Side-chain changes in a minibinder against KdsC

The target is KdsC, the bacterial enzyme 3-deoxy-D-manno-octulosonate 8-phosphate phosphatase. Its site combines a loop, parts of neighbouring helices and a short stretch of strand, and is approached by two helices of an 89-residue minibinder.

Target sequence: MIRLLVLDVDGVLTDGGLFYGAEGEQLKRFNVRDGLGIKLLQQAGVTVAIVSGRASPALARRAAELGITELHGGVGDKATVLASLQSRLGIAPAETAAMGDDLPDLALFAGAALRIAPADAEPELIAAAHLVTPRAGGHGAVRDAAQHILMLNGDGDIATRPAALHG

Starting binder sequence: SEADGTYYDIRESDSIIERSFANNLNQVAARLRNGIGDPARNAAKMLGTLERARPILAEEGSTNPRIYRFLDALERRFGPELDAARRAR

Predicted starting complex, target first:
């Protein structure tokens, strides 16, 4: 059973585009389909965590909006951060899925039993992935990953209950 | 029809990796059977998944005869589509 999904951000939750201003990266474009996918995972008891080499106010705001408390931005060593997260949460690598699109994300794959790449990931990630999502990063790839995980966990019926999020 | 072996009945006893490949391949096989979406794109996706599945399952020591029979059935049923996808590369 998958109990943790760890996500990269740029090229996974986004299309990899960076919107720079004079004070650095100011904007990120996220996809609402991914947001609902994340909420459905959380409703099923799957922890969603973010491990990103970049930090940004936009990411922090979106993570808070989605109830993602495990936000690890500005990370240099993704493998160590993932191992620490797993130890603190009591979640094994065998219960972990990782989703990444580029070479730094191989460090996340190394700590996960289920390896997921978006449709437009780099060839090295695609070759190592158990699932390559039908949709591209920033265009619903995380929603595809969420639906796959819910199916593997036997929670396929939860994917049809978005009204529960409104209460 | 699933009678041709191109639907895998996922079990809790299957490994997470076996279930992951089976779930993905079930979905793309259903699209090809039912004419949903672009057939060339679906065939290319099936081909890429089969190409990753066999070496990954072997490296992880899967001896599950059900998953290998499923992969073989997909190759037989969708042979022409998979051959066309190979040529399009």
């Amino acid at each position: 059973m998958i109990r943790l999904l760890v996500l990269d951000v740029d090229g996974v939750l986004t299309d990899g585009g960076l919107f720079y201003g004079a004070e650095g990266e100011q904007l990120k474009r996220f996809n609402v389909r991914d947001g609902l996918g994340i909420k459905l995972l959380q409703q099923a008891g799957v922890t969603v965590a973010i491990v990103s080499g970049r930090a940004s106010p936009a990411l922090a705001r979106r993570a808070a909006e989605l109830g993602i408390t495990e936000l690890h931005g500005g990370v240099g060593d993704k493998a160590t951060v993932l191992a620490s997260l797993q130890s603190r949460l009591g979640i094994a690598p065998a219960e972990t899925a990782a989703m990444g699109d580029d070479l730094p994300d191989l460090a996340l794959f190394a700590g996960a039993a289920l390896r997921i790449a978006p449709a437009d990931a780099e060839p090295e990630l695609i070759a190592a992935a158990h699932l390559v999502t039908p949709r591209a990063g920033g265009h619903g790839a995380v929603r595809d990953a969420a639906q796959h995980i819910l199916m593997l966990n036997g929670d396929g019926d939860i994917a049809t209950r978005p009204a529960a999020l409104h209460g | 029809s699933e009678a041709d072996g191109t639907y895998y009945d996922i079990r809790e006893s299957d490994s997470i990796i076996e279930r992951s490949f089976a779930n993905n391949l079930n979905q793309v096989a259903a699209r090809l059977r039912n004419g949903i979406g672009d057939p060339a794109r679906n065939a290319a996706k099936m081909l890429g998944t089969l190409e990753r599945a066999r070496p990954i399952l072997a490296e992880e020591g899967s001896t599950n005869p059900r998953i290998y029979r499923f992969l073989d059935a997909l190759e037989r049923r969708f042979g022409p589509e998979l051959d066309a996808a190979r040529r399009a590369r």

Binder helix 1 lies against target His130 and Leu131 in the loop, and against His148, Met151 and Leu152 in a helix. Binder helix 2 meets the target between Ala127 and Val132. Every structure and binding effect described here is predicted by computation rather than measured. Each candidate is made from, and compared with, the working design, meaning the best binder so far.

1. Ser20→Asp changes a helix 1 residue that hydrogen-bonds to target His148. The change is predicted to be strongly deleterious. The binder no longer has a reliable placement, perhaps because a larger, charged side chain fits poorly among the nearby target leucines.

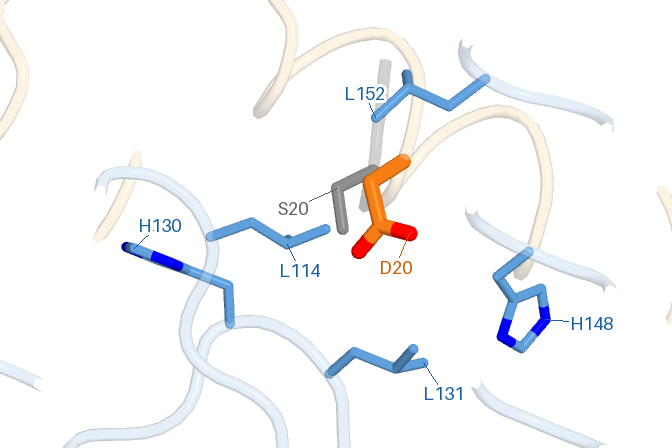
Ser20→Asp is shown with the old side chain in gray, the new one in orange, and target residues including His130, Leu131 and His148 in blue. Throughout, dashed lines are the polar contacts of just the one model drawn; the text follows the consensus of the predictions, so the two can differ.

2. Ile17→Ala shortens a helix 1 side chain that rests on target His130. This is predicted to be strongly beneficial, and the candidate becomes the working design. Ala17 still meets His130, while binder Ile56 gains contact with target Ala128 and binder Glu60 hydrogen-bonds to His130. Binder Ile16 and Asn23 lose some contacts. Removing bulk probably lets helix 2 settle more favorably.

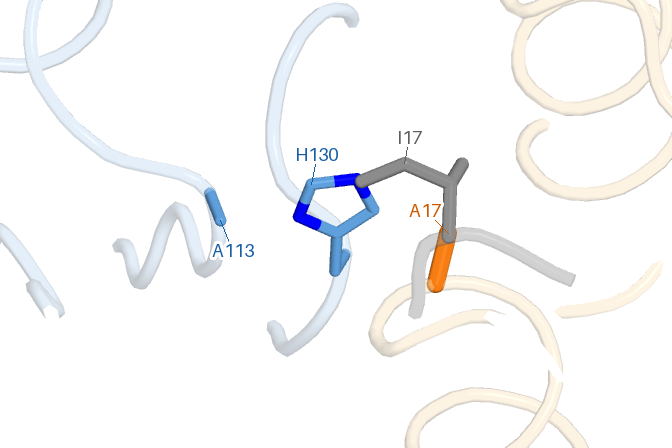
Ile17→Ala is shown beside target Ala113 and His130.

3. Arg19→Lys keeps the positive charge at a helix 1 position that hydrogen-bonds to the backbone of target Leu152. The effect is predicted to be neutral, so Arg19 stays. Lysine only grazes Leu152, but binder Asn23 regains a hydrogen bond to target His148, which may compensate.

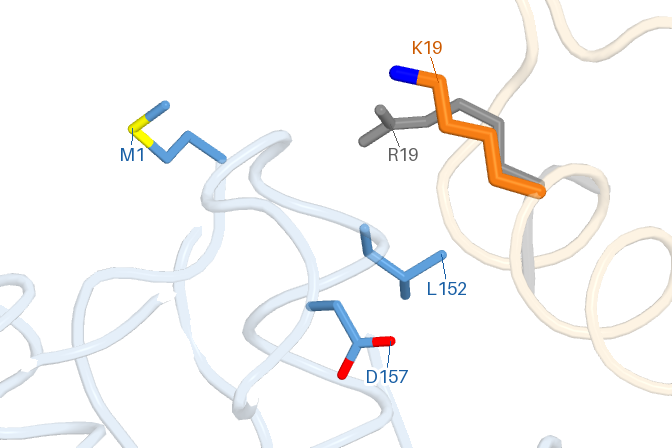
Arg19→Lys appears with target Met1, Leu152 and Asp157.

4. Glu60→Gln removes the charge from a helix 2 residue that forms a salt bridge with target Arg115 and a hydrogen bond with His130. It is predicted to be deleterious. Glutamine hardly engages either partner. Since the two side chains are similar in size, the negative charge is probably what matters.

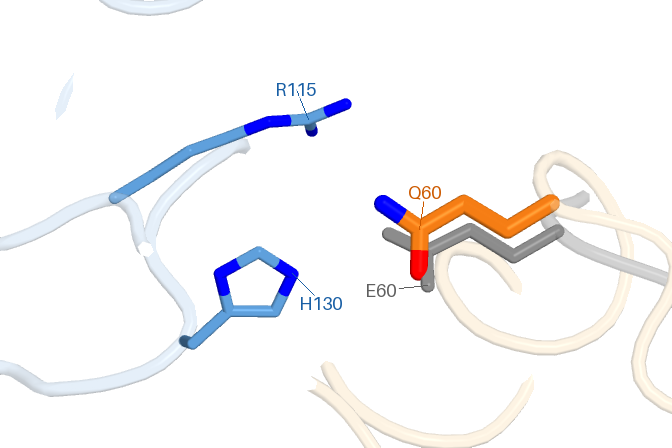
Glu60→Gln is drawn with target Arg115 and His130.

5. Asn23→Ser + Glu60→Thr alters both helices. Asn23 lightly brushes target His148, Met151 and Leu152, while Glu60 pairs with Arg115 and His130. The combination is predicted to be deleterious. Ser23 remains marginal and Thr60 has no lasting target contact. The lost salt bridge is a plausible cause, as in candidate 4, though the two effects cannot be separated.

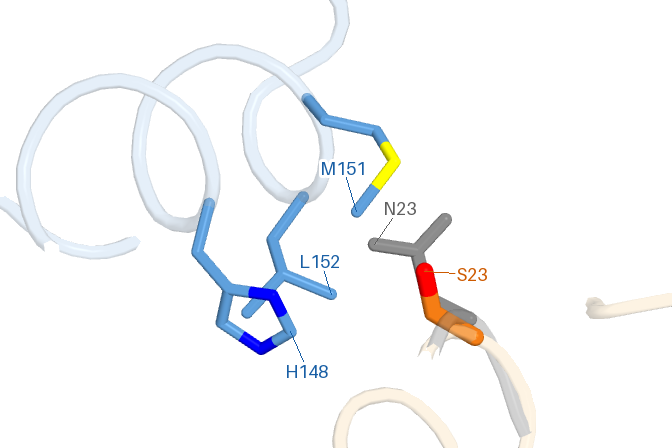
Asn23→Ser is shown near target His148, Met151 and Leu152.

6. Ile56→Ala trims a helix 2 residue that lies against target Ala128. The smaller side chain is predicted to be deleterious. Ala56 only skims target Arg115 and His130, binder Glu60 loses both its polar contacts, and binder Arg52 leaves target Ile126. A new salt bridge from binder Glu59 to Arg115 does not make up the difference. Isoleucine's bulk may help position the whole helix.

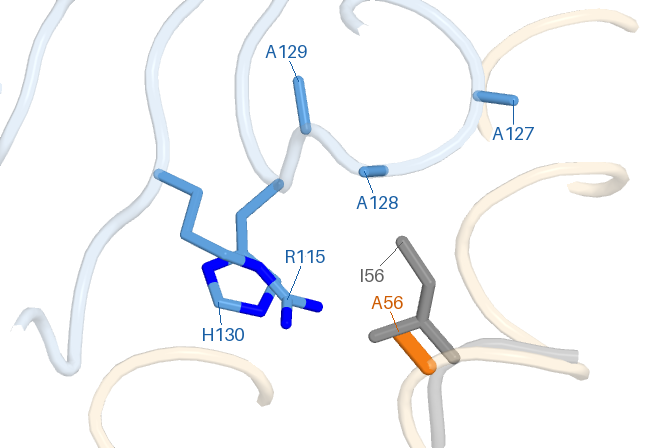
Ile56→Ala appears with target residues including Arg115, Ala128 and His130.

7. Tyr7→Ile changes a binder loop residue with no persistent target contact. It is predicted to be neutral and is not kept. Isoleucine likewise stays out of the interface, which probably explains the result, although binder Asn23 picks up its hydrogen bond to target His148.

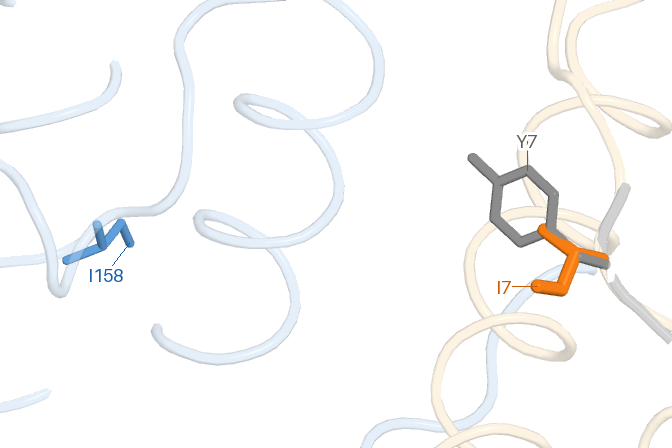
Tyr7→Ile is drawn with target Ile158.

8. Phe21→Tyr adds a hydroxyl to a helix 1 ring that sits against target His130. The addition is predicted to be neutral, and Phe21 remains. Tyrosine preserves the ring contact and hydrogen-bonds to the backbone of target Ala129, with further contacts appearing elsewhere. The new bond may only repay the cost of taking the hydroxyl out of water.

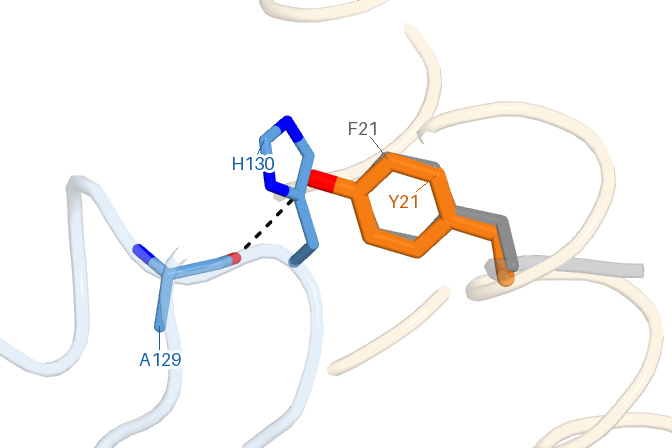
Phe21→Tyr is shown beside target Ala129 and His130.

9. Ser20→Pro replaces the helix 1 serine that hydrogen-bonds to target His148. This candidate is predicted to be strongly deleterious, and no dependable bound arrangement emerges. Proline lacks both the hydroxyl and a backbone amide hydrogen, so it probably disturbs the helix as well as removing the bond.

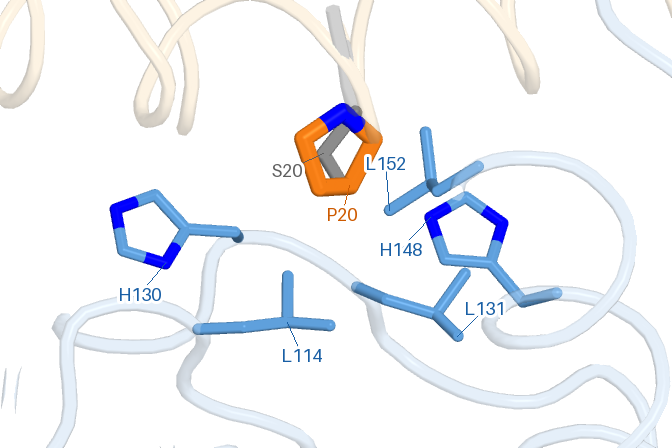
Ser20→Pro is laid onto the earlier design's pose, near target residues including His130, Leu131 and His148.

10. Glu12→Arg reverses the charge of a binder loop residue that has no regular partner on the target. The reversal is predicted to be beneficial and joins the working design. Arg12 has no regular partner either. Binder Asn23 gains a hydrogen bond to target His148 and contact with Leu152, while binder Ala17 leaves target His130. These shifts do not clearly explain the gain, and longer-range electrostatics may contribute.

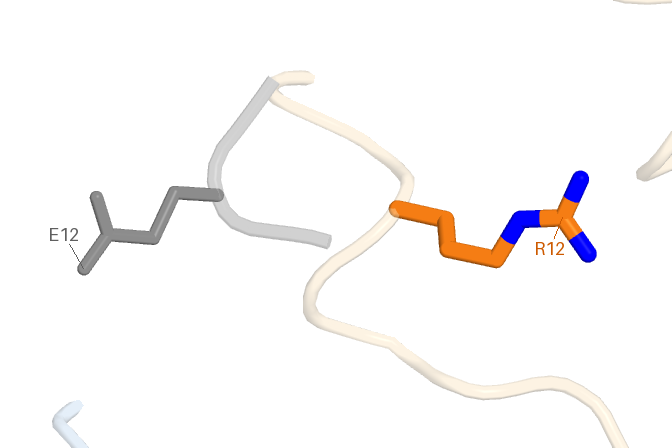
Glu12→Arg is shown with the old binder laid onto the new pose and no target residue close enough to draw.

11. Ile16→Tyr enlarges a helix 1 side chain that now nestles against target Leu114. It is predicted to be strongly deleterious. Yet tyrosine hydrogen-bonds to the backbone of target Met1 and Ile2 and also touches Ala113, Leu114 and Leu152. The contacts do not explain the result, and they show that touching more of the target need not improve a design.

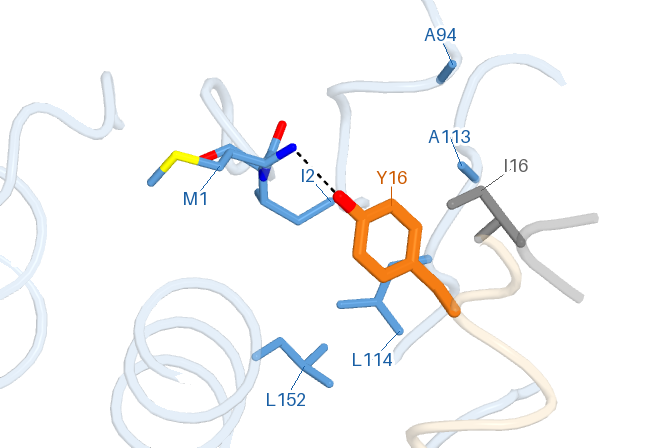
Ile16→Tyr appears among target residues including Met1, Ile2, Leu114 and Leu152.

12. Asn23→Ile replaces a helix 1 amide that hydrogen-bonds to target His148 and touches Leu152. The swap is predicted to be neutral, so Asn23 is retained. Isoleucine lies against His148, Met151 and Leu152, suggesting that nonpolar contact can stand in for the hydrogen bond here.

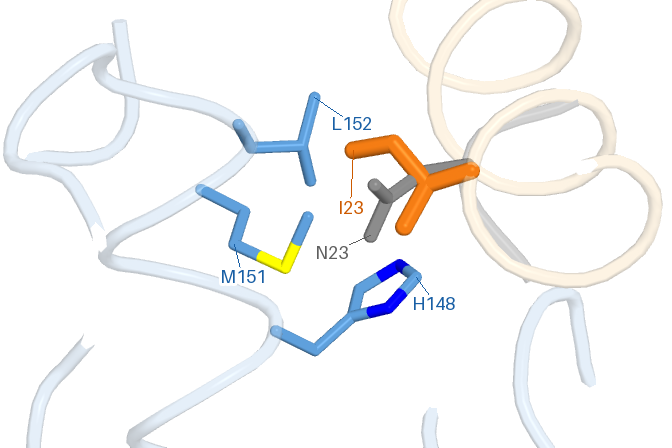
Asn23→Ile is drawn with target His148, Met151 and Leu152.

13. Arg19→Pro + Ser20→Ala changes helix 1 neighbours that hydrogen-bond to the target's Leu152 backbone and His148, respectively. The pair is predicted to be deleterious. Both bonds disappear, with Pro19 resting on Leu152 and Ala20 on target His130 and Leu131, and helix 2 loses some packing. The missing bonds, strain from proline, or both could be responsible.

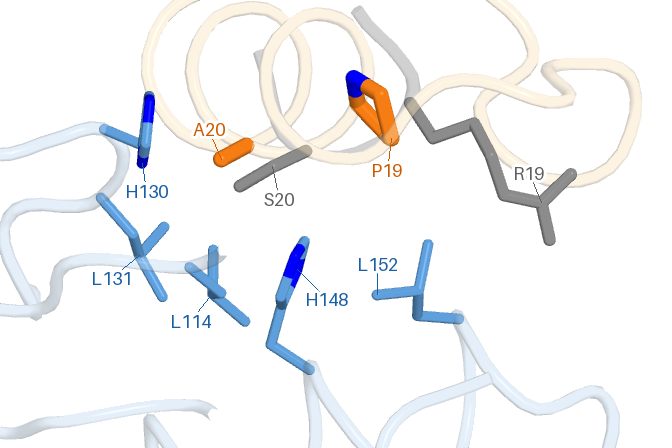
Arg19→Pro + Ser20→Ala is shown with target residues including His130, Leu131, His148 and Leu152.

14. Ile16→Thr + Arg52→Tyr alters one residue in each helix. Ile16 contacts target Leu114, while Arg52 lies across target Ile126, Ala127 and Val132 and hydrogen-bonds to the Ala129 backbone. The result is predicted to be strongly deleterious, with no trustworthy placement of the binder. Threonine offers less nonpolar surface and tyrosine lacks arginine's flexible reach, so either change may contribute.

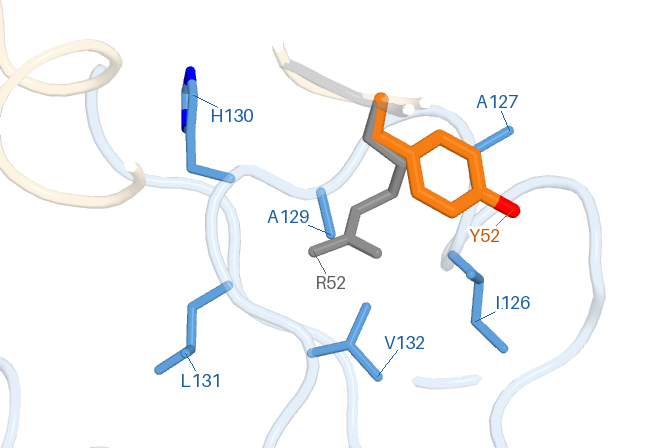
Arg52→Tyr is laid onto the earlier design's pose, beside target residues including Ile126, Ala127, Ala129 and Val132.

15. Phe21→Ser removes the helix 1 ring that covers target His130. This is predicted to be strongly deleterious, and the binder's position becomes uncertain. Because tyrosine is tolerated here, an aromatic ring against the histidine seems to be the important feature.

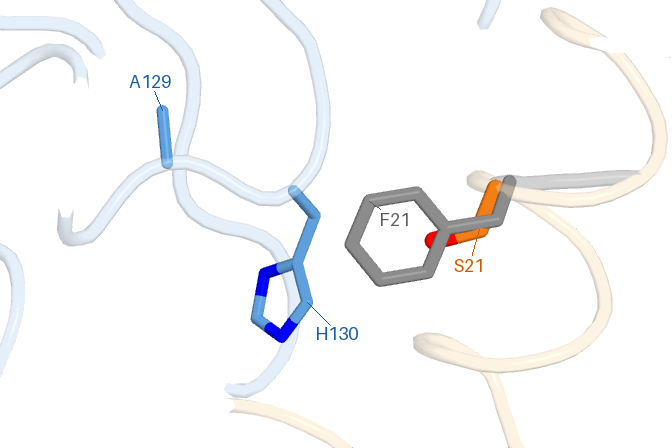
Phe21→Ser appears beside target Ala129 and His130.

16. Asn24→Thr + Lys45→Tyr changes a helix 1 residue that contacts target Leu131 and a helix 2 residue that just reaches Pro134. The pair is predicted to be beneficial and is carried forward. Thr24 only brushes target Leu131 and His148, whereas Tyr45 lies against Pro134 and hydrogen-bonds to the Val132 backbone. Binder Arg52 adds a bond to the backbone of target His130. Aromatic rings often pack well against proline, which may help, but neither change is tested alone.

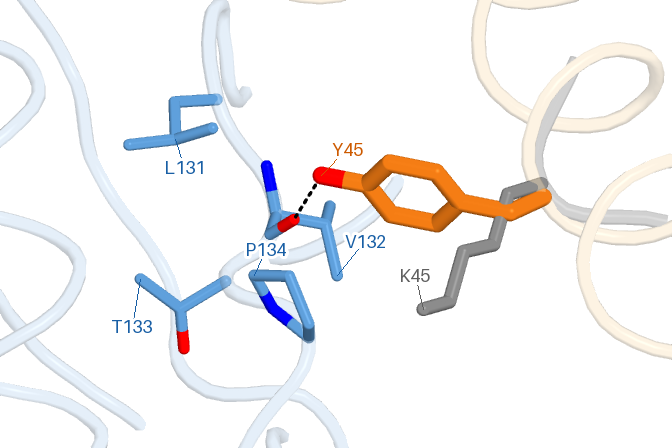
Lys45→Tyr is drawn with target Leu131, Val132, Thr133 and Pro134.

The best design overall is candidate 16, which carries Glu12→Arg + Ile17→Ala + Asn24→Thr + Lys45→Tyr. This set is predicted to be strongly beneficial relative to the start, and the interface is modelled with confidence.

Final binder sequence: SEADGTYYDIRRSDSIAERSFANTLNQVAARLRNGIGDPARNAAYMLGTLERARPILAEEGSTNPRIYRFLDALERRFGPELDAARRAR

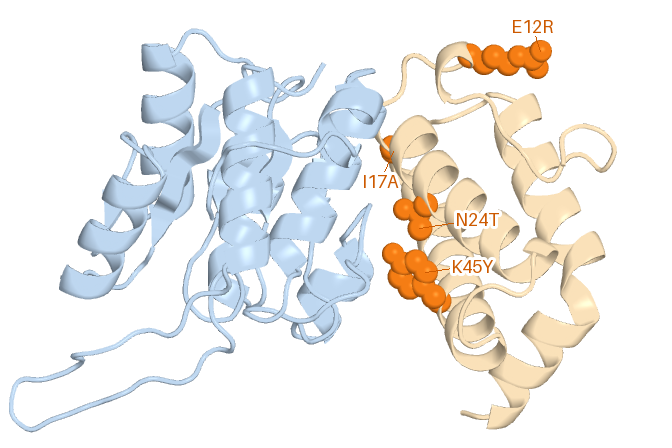
The whole final complex is shown with the target in pale blue, the binder in pale orange, and side chains that differ from the start as orange spheres.

On binder helix 1, the predictions favor isoleucine at 16 against target Leu114, a small alanine at 17, serine at 20 bonding to target His148, and an aromatic ring at 21 against target His130. Positions 19 and 23 are more forgiving, accepting lysine and isoleucine, respectively.

On helix 2, they favor a bulky nonpolar residue at 56 against target Ala128 and a negative charge at 60 facing target Arg115 and His130. The best design also keeps Arg52 bonded to the target loop's backbone, although that residue is never changed alone. Thr24 and Tyr45 are favored as a pair, and so is arginine at loop position 12 despite its lack of steady contact.

The predictions argue against aspartate or proline at 20, tyrosine at 16, and loss of the ring at 21, the bulk at 56 or the charge at 60.